The target is a bacterial GIY-YIG nuclease family protein.

Target sequence: MERDTYKYHLKQGRKVVHKGITDDLDRREIEHQRNYPGARIQQVGRRTSRTAALKWEREGGKRSYRK

Starting binder, a 94-residue minibinder: SIRRRLLAAYERSSREAIRLGERILADLERRARGVPDDEDVQELIEDAEFSLEQLRRAVAAGGSERARDDAYTAVEHLGDFLDGLEAAIERLLQ

Predicted complex (target, then binder):
Amino acid sequence: MERDTYKYHLKQGRKVVHKGITDDLDRREIEHQRNYPGARIQQVGRRTSRTAALKWEREGGKRSYRK
Amino acid sequence: SIRRRLLAAYERSSREAIRLGERILADLERRARGVPDDEDVQELIEDAEFSLEQLRRAVAAGGSERARDDAYTAVEHLGDFLDGLEAAIERLLQ
């Protein structure tokens, strides 16, 4: 699978206000300004396949290393 | 937790945080060779390596507010990935 998907946190200051995935961090950051003015997007980990990114997103933005 | 240790080191200096992160990652990579191959372990190693590189880049970018925020974020992510990696290795040893 191609590694074409970013995982990210959206932050206002140091507060994480949203977690998501995208293929374009800059565009997604702009889209978020409507609901979260001034927020900055922060890439979480390396780019991954869309399937792996969707799994990460379903797990609340954390890897499945916790029980 | 590794996260707390890295943040404490970062408060003292960014160079200390990088060196501690490098040392902990190298130790966990060595310990990972003693457990069966595992996809989650490999992904955590790669994510930790990425976060360490982001920390290095942010520190090299200097003292701007953006660079400092990026460095702080990289420390948080690196710590979380290293804590996860340690837990994954320990689970595989049980």
């Amino acid at each position: 699978m191609e590694r074409d998907t970013y995982k990210y946190h959206l932050k206002q200051g140091r507060k994480v206000v949203h977690k998501g995935i995208t293929d374009d961090l800059d565009r997604r950051e702009i889209e978020h300004q409507r609901n979260y003015p001034g927020a900055r997007i922060q890439q979480v980990g390396r780019r991954t396949s869309r399937t792996a990114a969707l799994k990460w997103e379903r797990e609340g933005g954390k890897r499945s290393y916790r029980k | 937790s590794i996260r707390r240790r890295l943040l404490a080191a970062y408060e003292r200096s960014s160079r200390e945080a990088i060196r501690l992160g490098e040392r902990i990652l190298a130790d966990l990579e060595r310990r990972a060779r003693g457990v069966p191959d595992d996809e989650d372990v490999q992904e955590l190693i790669e994510d930790a390596e990425f976060s360490l590189e982001q920390l290095r880049r942010a520190v090299a970018a200097g003292g701007s507010e953006r660079a400092r925020d990026d460095a702080y974020t990289a420390v948080e992510h690196l710590g979380d990935f290293l804590d996860g990696l340690e837990a994954a290795i320990e689970r595989l040893l049980q």

All structures and binding effects described here are computed predictions, not experimental measurements.

## Variant 1: L44F/D47Y

With L44F/D47Y in the binder's third helix, the design ranks worse than its parent, the starting sequence. In the parent, L44 rests against the target's R63 and Y65. D47 forms salt bridges with the target's K7 and R63, lies against G45 and hydrogen-bonds to the backbone of R46.

The variant cannot be placed on the target with confidence, so its contacts are unknown. Added bulk and the loss of a negative charge beside basic residues are both plausible causes. The parent stays.

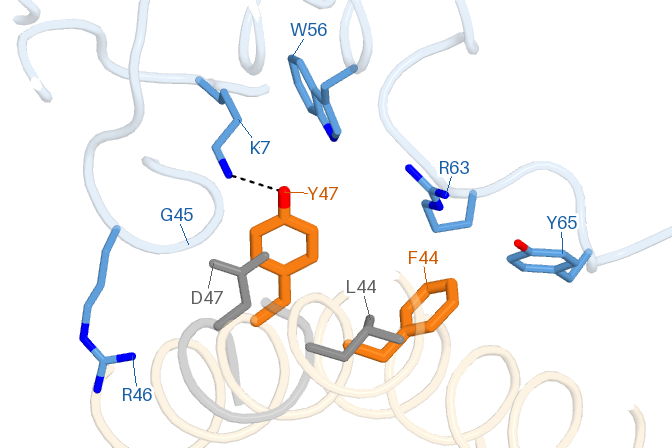
Close-up of L44F/D47Y near target K7, R46, R63 and Y65, with old side chains in gray, new ones in orange and target residues in blue. In every panel, a dashed line is a polar contact in that particular model; only those that persist from model to model count as bonds in the text.

## Variant 2: F81W

Replacing F81 with tryptophan, in helix 4, leaves predicted affinity about the same. The phenylalanine covers the target's V44, G45 and R63, whereas the larger ring touches R63 and S64, and the binder moves. Binder D80 gains a salt bridge with target R63, but D47 and E76 lose theirs with target K7 and K11. The gains and losses may simply cancel, and F81 is retained.

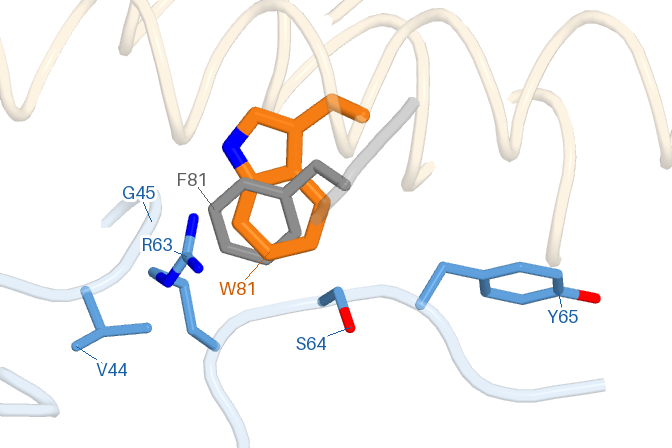
F81W beside target V44, G45, R63 and S64.

## Variant 3: E29R/R56Q

The E29R/R56Q variant ranks better. Neither position, in helices 2 and 3 respectively, makes lasting contact with the target before or after replacement. Elsewhere, binder T73 gains a hydrogen bond to target Q42 and H77 settles against target R63, while F81 loses touch with V44. The binder's R3 also comes near the similarly charged R63.

These changes do not clearly explain the improvement, which may be indirect and cannot be assigned to either replacement. Both carry forward in the new parent.

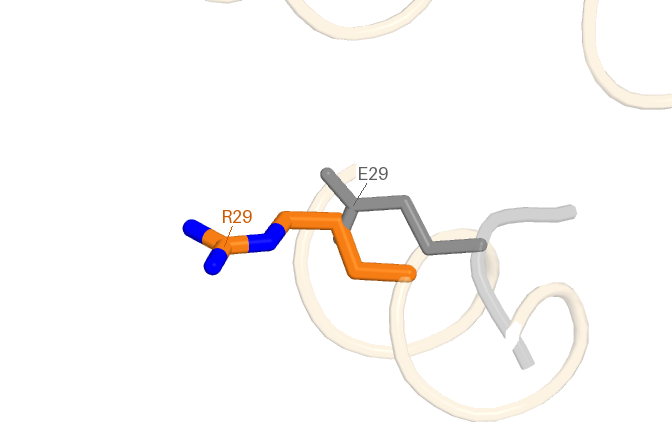
E29R, with no target residue near enough to be drawn.

## Variant 4: L44D/F50K

Predicted affinity decreases with L44D/F50K. In the parent, L44 leans on the target's Y65, and F50 lies across the target's Q43, G45 and R46. The variant yields no reliable bound arrangement. Both replacements exchange a hydrophobic side chain for a charged one, which probably costs packing, and the lysine would also sit near the positive R46. Neither is kept.

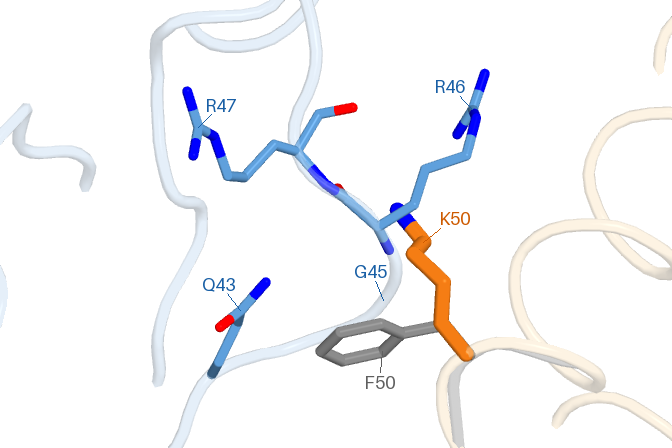
F50K near target Q43, G45 and R46, with the variant superimposed on the parent's pose.

## Variant 5: D47Y

On its own, D47Y is expected to make a weaker binder. The current parent's aspartate sits against target G45 and hydrogen-bonds to the backbone of R46. Tyrosine still touches G45, reaches V44 and hydrogen-bonds to K7, but it gives up the backbone bond.

The binder repositions, and new salt bridges elsewhere, including one from its E53 to target R46, do not rescue it. A short acidic side chain seems to suit this spot better than a large ring, so D47 stays.

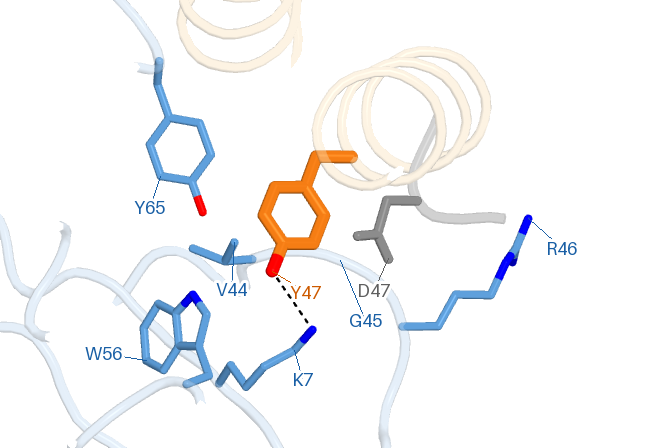
D47Y among target K7, V44, G45 and R46.

## Variant 6: D80K/A88S

Combining D80K and A88S in helix 4 gives a design that ranks worse. D80 forms a salt bridge with the target's R63, while the lysine lies against Y65 instead. A88 only grazes Y65, and serine makes no persistent contact. As the binder resettles, its D40 and L44 also come away from Y65.

Reversing the charge next to an arginine is the likelier cause, although the replacements are not tested separately. The parent is unchanged.

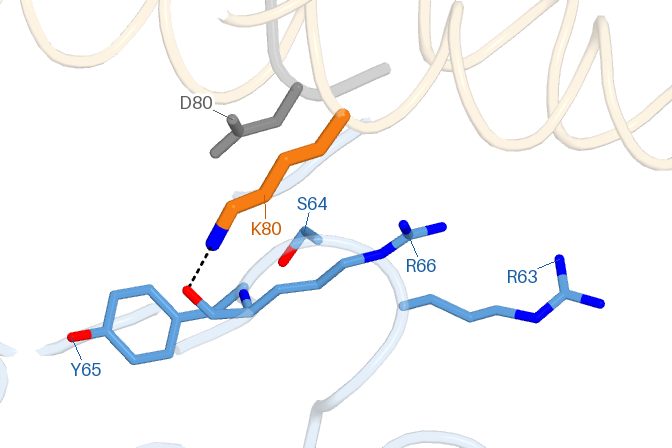
D80K near target R63 and Y65.

## Variant 7: E65Q/G84A

With E65Q/G84A, both in helix 4, predicted affinity increases substantially. The binder's E65 has no regular partner on the target, and glutamine just brushes R14. At position 84, glycine hardly reaches the target's Y65, whereas alanine's methyl group rests against it. Alanine also generally stabilizes a helix more than glycine does.

The binder adjusts its position, so that Q54 hydrogen-bonds to the backbone of target Q43 and D69 nestles against target G13 and R14. A few contacts go, including the hydrogen bond from T73 to target Q42. The benefit may come from this new seating as much as from either side chain, and the pair enters the parent together.

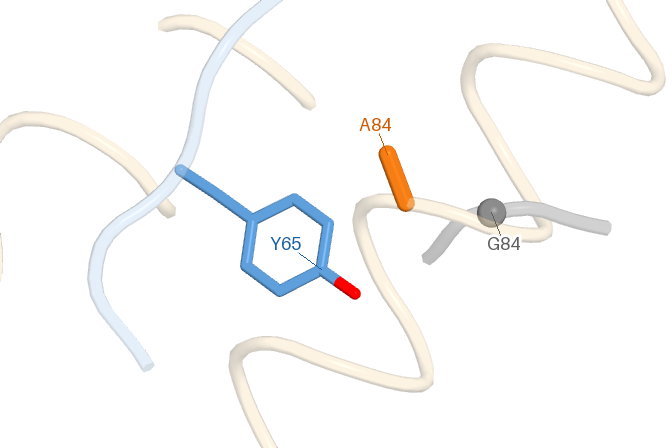
G84A next to target Y65.

## Variant 8: E43Q

E43Q makes no real difference to the ranking. In this parent, E43 in helix 3 has no consistent target contact, and glutamine only skims the target's K7, R46 and T48. The negative charge appears dispensable here, but removing it brings no benefit, so the parent keeps E43.

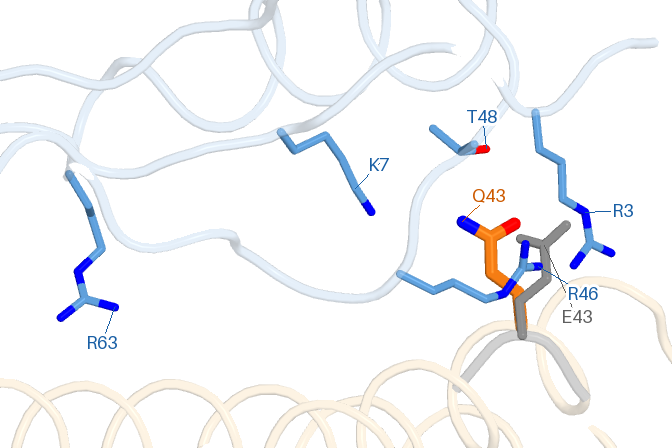
E43Q near target K7, R46 and T48.

## Variant 9: E43I

The E43I variant is expected to be a much weaker binder. Unlike the largely free glutamate, isoleucine presses against target Y65, and the binder slides. Salt bridges form elsewhere, but binder Q54 loses its bond to the target's Q43 backbone, R66 leaves target R40, and D69 leaves G13.

Since glutamine is tolerated, lost charge is an unlikely explanation. The branched hydrophobic side chain may instead favor a poorer placement, and it is not adopted.

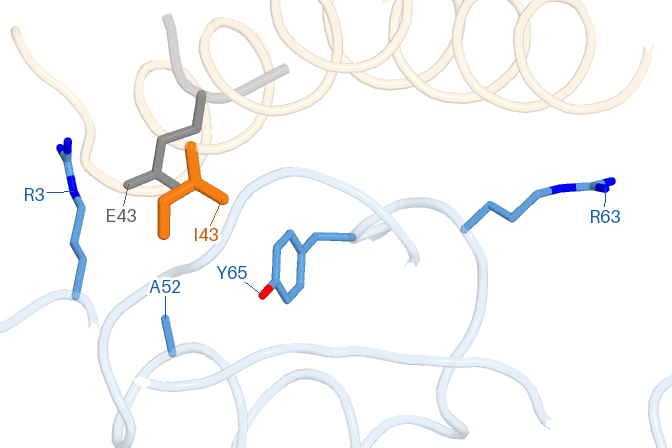
E43I with target R63 and Y65.

## Variant 10: Y72N

Y72N, in helix 4, ranks far worse. Tyrosine lies against R14 in a target loop, a pairing in which an aromatic ring offers a broad face to the long arginine side chain. The smaller asparagine scarcely reaches it.

Binder Q54, R66 and D69 also lose their respective contacts with target Q43, R40 and G13. This suggests that the ring helps hold a wider part of the interface in place. Y72 remains.

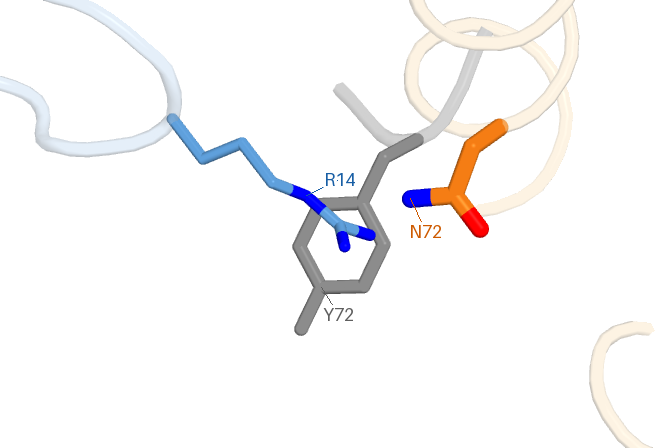
Y72N beside target R14.

## Variant 11: F50R/D70T

Predicted affinity drops sharply with F50R/D70T. In the parent, F50 covers target Q43, G45 and R46, while D70 in helix 4 makes a salt bridge with target K11 and a backbone hydrogen bond with Q42.

The variant binds in a different arrangement in the model, with its arginine near the target's equally positive R58 and its threonine without a stable partner. Either loss could be responsible, though this result and that of L44D/F50K are both consistent with position 50 preferring a ring to a positive charge. The parent stands.

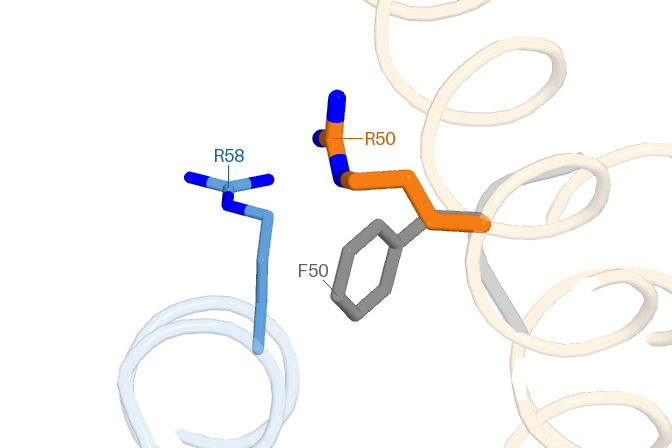
F50R near target R58, with the parent superimposed on the variant's pose.

## Variant 12: D69E/A87V

The helix 4 pair D69E/A87V ranks much worse. D69 fits against target G13 and R14 and forms a salt bridge with the latter. Glutamate has the same charge but keeps none of these contacts, and position 87 stays clear of the target as either alanine or valine.

The binder moves, breaking the links from D70 to target K11 and Q42 and from Q54 to the Q43 backbone. The extra length of glutamate may fit this loop poorly, but valine, which is less favorable in helices, could also contribute. Both are dropped.

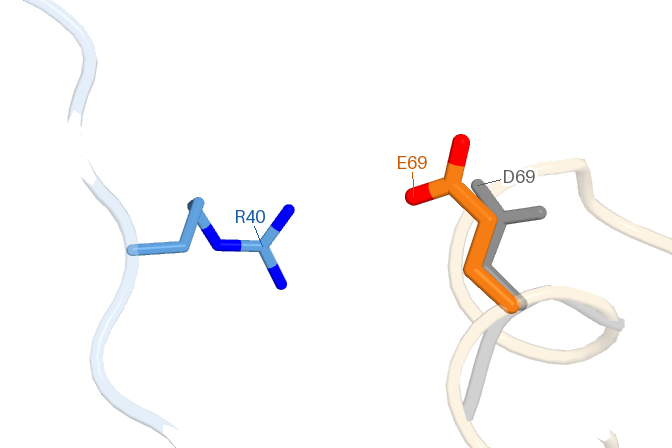
D69E with target R40, the parent superimposed on the variant's pose.

## Variant 13: R68K/Y72E

R68K/Y72E is expected to bind far more weakly. The binder's R68 makes only glancing contact with target R14, and lysine loses even that. Glutamate at 72 might in principle pair with R14, yet it hardly touches the residue that tyrosine lay against.

The binder is displaced, and D69 separates from target G13 and R14. Together with Y72N, this suggests that an opposite charge is no substitute for the aromatic surface, though R68K may share the blame. The parent is retained.

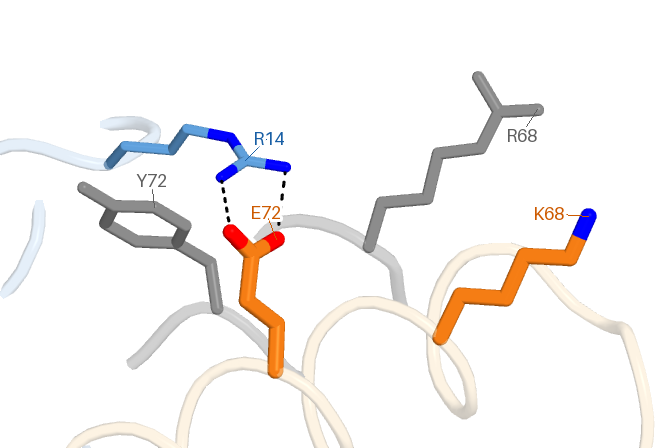
R68K/Y72E around target R14.

## Variant 14: D69Q/Y72R

With D69Q/Y72R, predicted affinity decreases steeply. Glutamine preserves neither the contact of D69 with target G13 nor its salt bridge with R14, and arginine puts a positive charge beside R14 where the tyrosine ring was.

Binder E43 gains contacts with target R3 and T48, but D70 loses its salt bridge with K11 and Q54 its bond to the Q43 backbone. Removing an acid and adding a base probably makes this patch repulsive, and neither replacement goes forward.

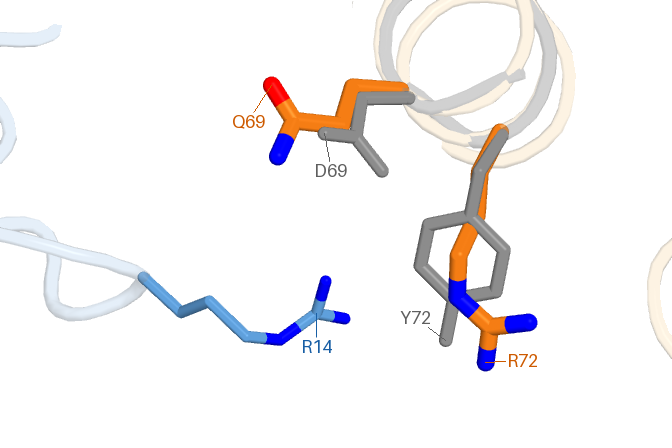
D69Q/Y72R beside target R14, with the parent superimposed on the variant's pose.

## Variant 15: T73V

Replacing T73 with valine in helix 4 increases predicted affinity. Threonine touches the target's K11 and Q42 and hydrogen-bonds to K11. Valine, nearly the same shape but with a methyl in place of the hydroxyl, touches both and also reaches R14.

The hydrogen bond disappears, as does the salt bridge between binder D69 and target R14. Nonpolar contact with the hydrocarbon stems of these long side chains appears to be worth more. T73V joins the parent.

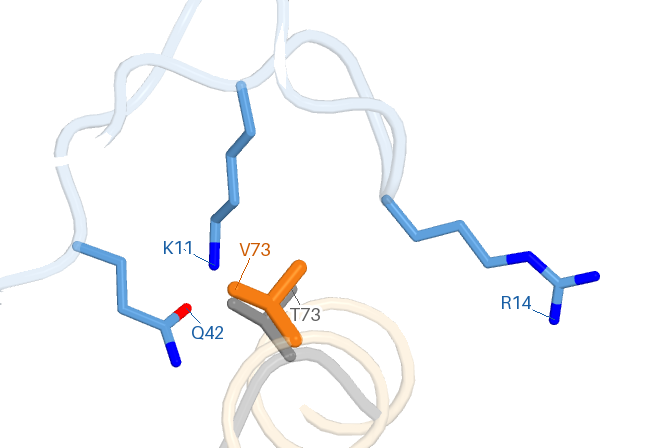
T73V among target K11, R14 and Q42.

## Variant 16: E43D/A74S

E43D/A74S ranks about level with its parent. Aspartate at 43 forms a salt bridge with target R3 that the glutamate lacks. In helix 4, serine hydrogen-bonds to target Q42, which A74 only brushes. The new contacts bring no clear gain, perhaps because water competes for these polar groups, and the parent is kept.

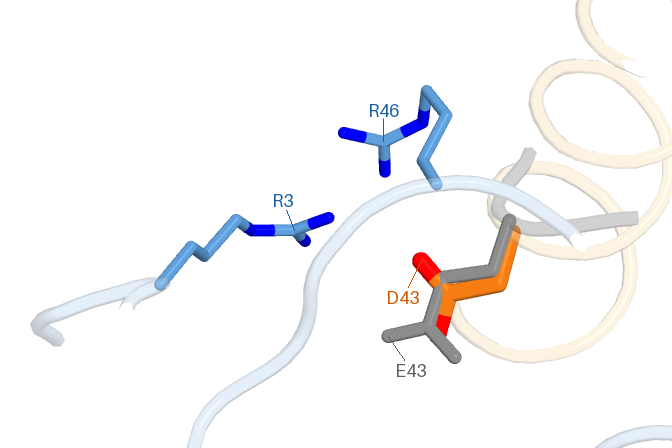
E43D near target R3 and R46.

## What the target wants

The best design is variant 15, carrying E29R/R56Q/E65Q/T73V/G84A. It ranks far better than the starting binder, and its interface is predicted with confidence.

Final sequence: SIRRRLLAAYERSSREAIRLGERILADLRRRARGVPDDEDVQELIEDAEFSLEQLQRAVAAGGSQRARDDAYVAVEHLGDFLDALEAAIERLLQ

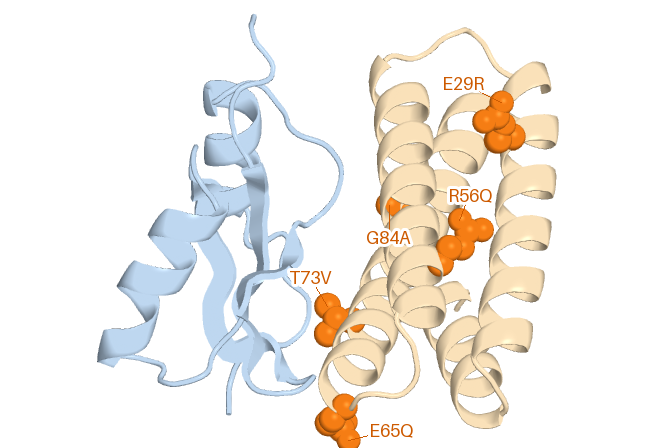
The final complex, with the target in pale blue, the binder in pale orange and side chains that differ from the start as orange spheres.

The predictions favor a binder whose third and fourth helices meet this basic surface with well-placed acids and nonpolar side chains. Around target K11, G13, R14 and Q42, that means an aromatic ring at binder position 72, a small hydrophobic residue at 73, and aspartates at 69 and 70. Variants testing the aspartates also carry other replacements, so the case for those two is less direct.

Along target Q43 to R46, the favored design has a short acid at 47, phenylalanines at 50 and 81, and Q54 bonded to the Q43 backbone, a bond missing from many of the poorest variants. Binder H77 meets target H9 and V44, while E46 and D80 pair with target R3 and R63. Alanine at 84 is favored in combination with glutamine at 65.

The models argue against removing the ring at 72, putting tyrosine at 47, or placing isoleucine at 43, where the polar residues tried are tolerated. Variants with a positive charge at 50, 72 or 80 also rank worse. Preserving the way the binder sits on the target appears to matter more than adding salt bridges or hydrogen bonds.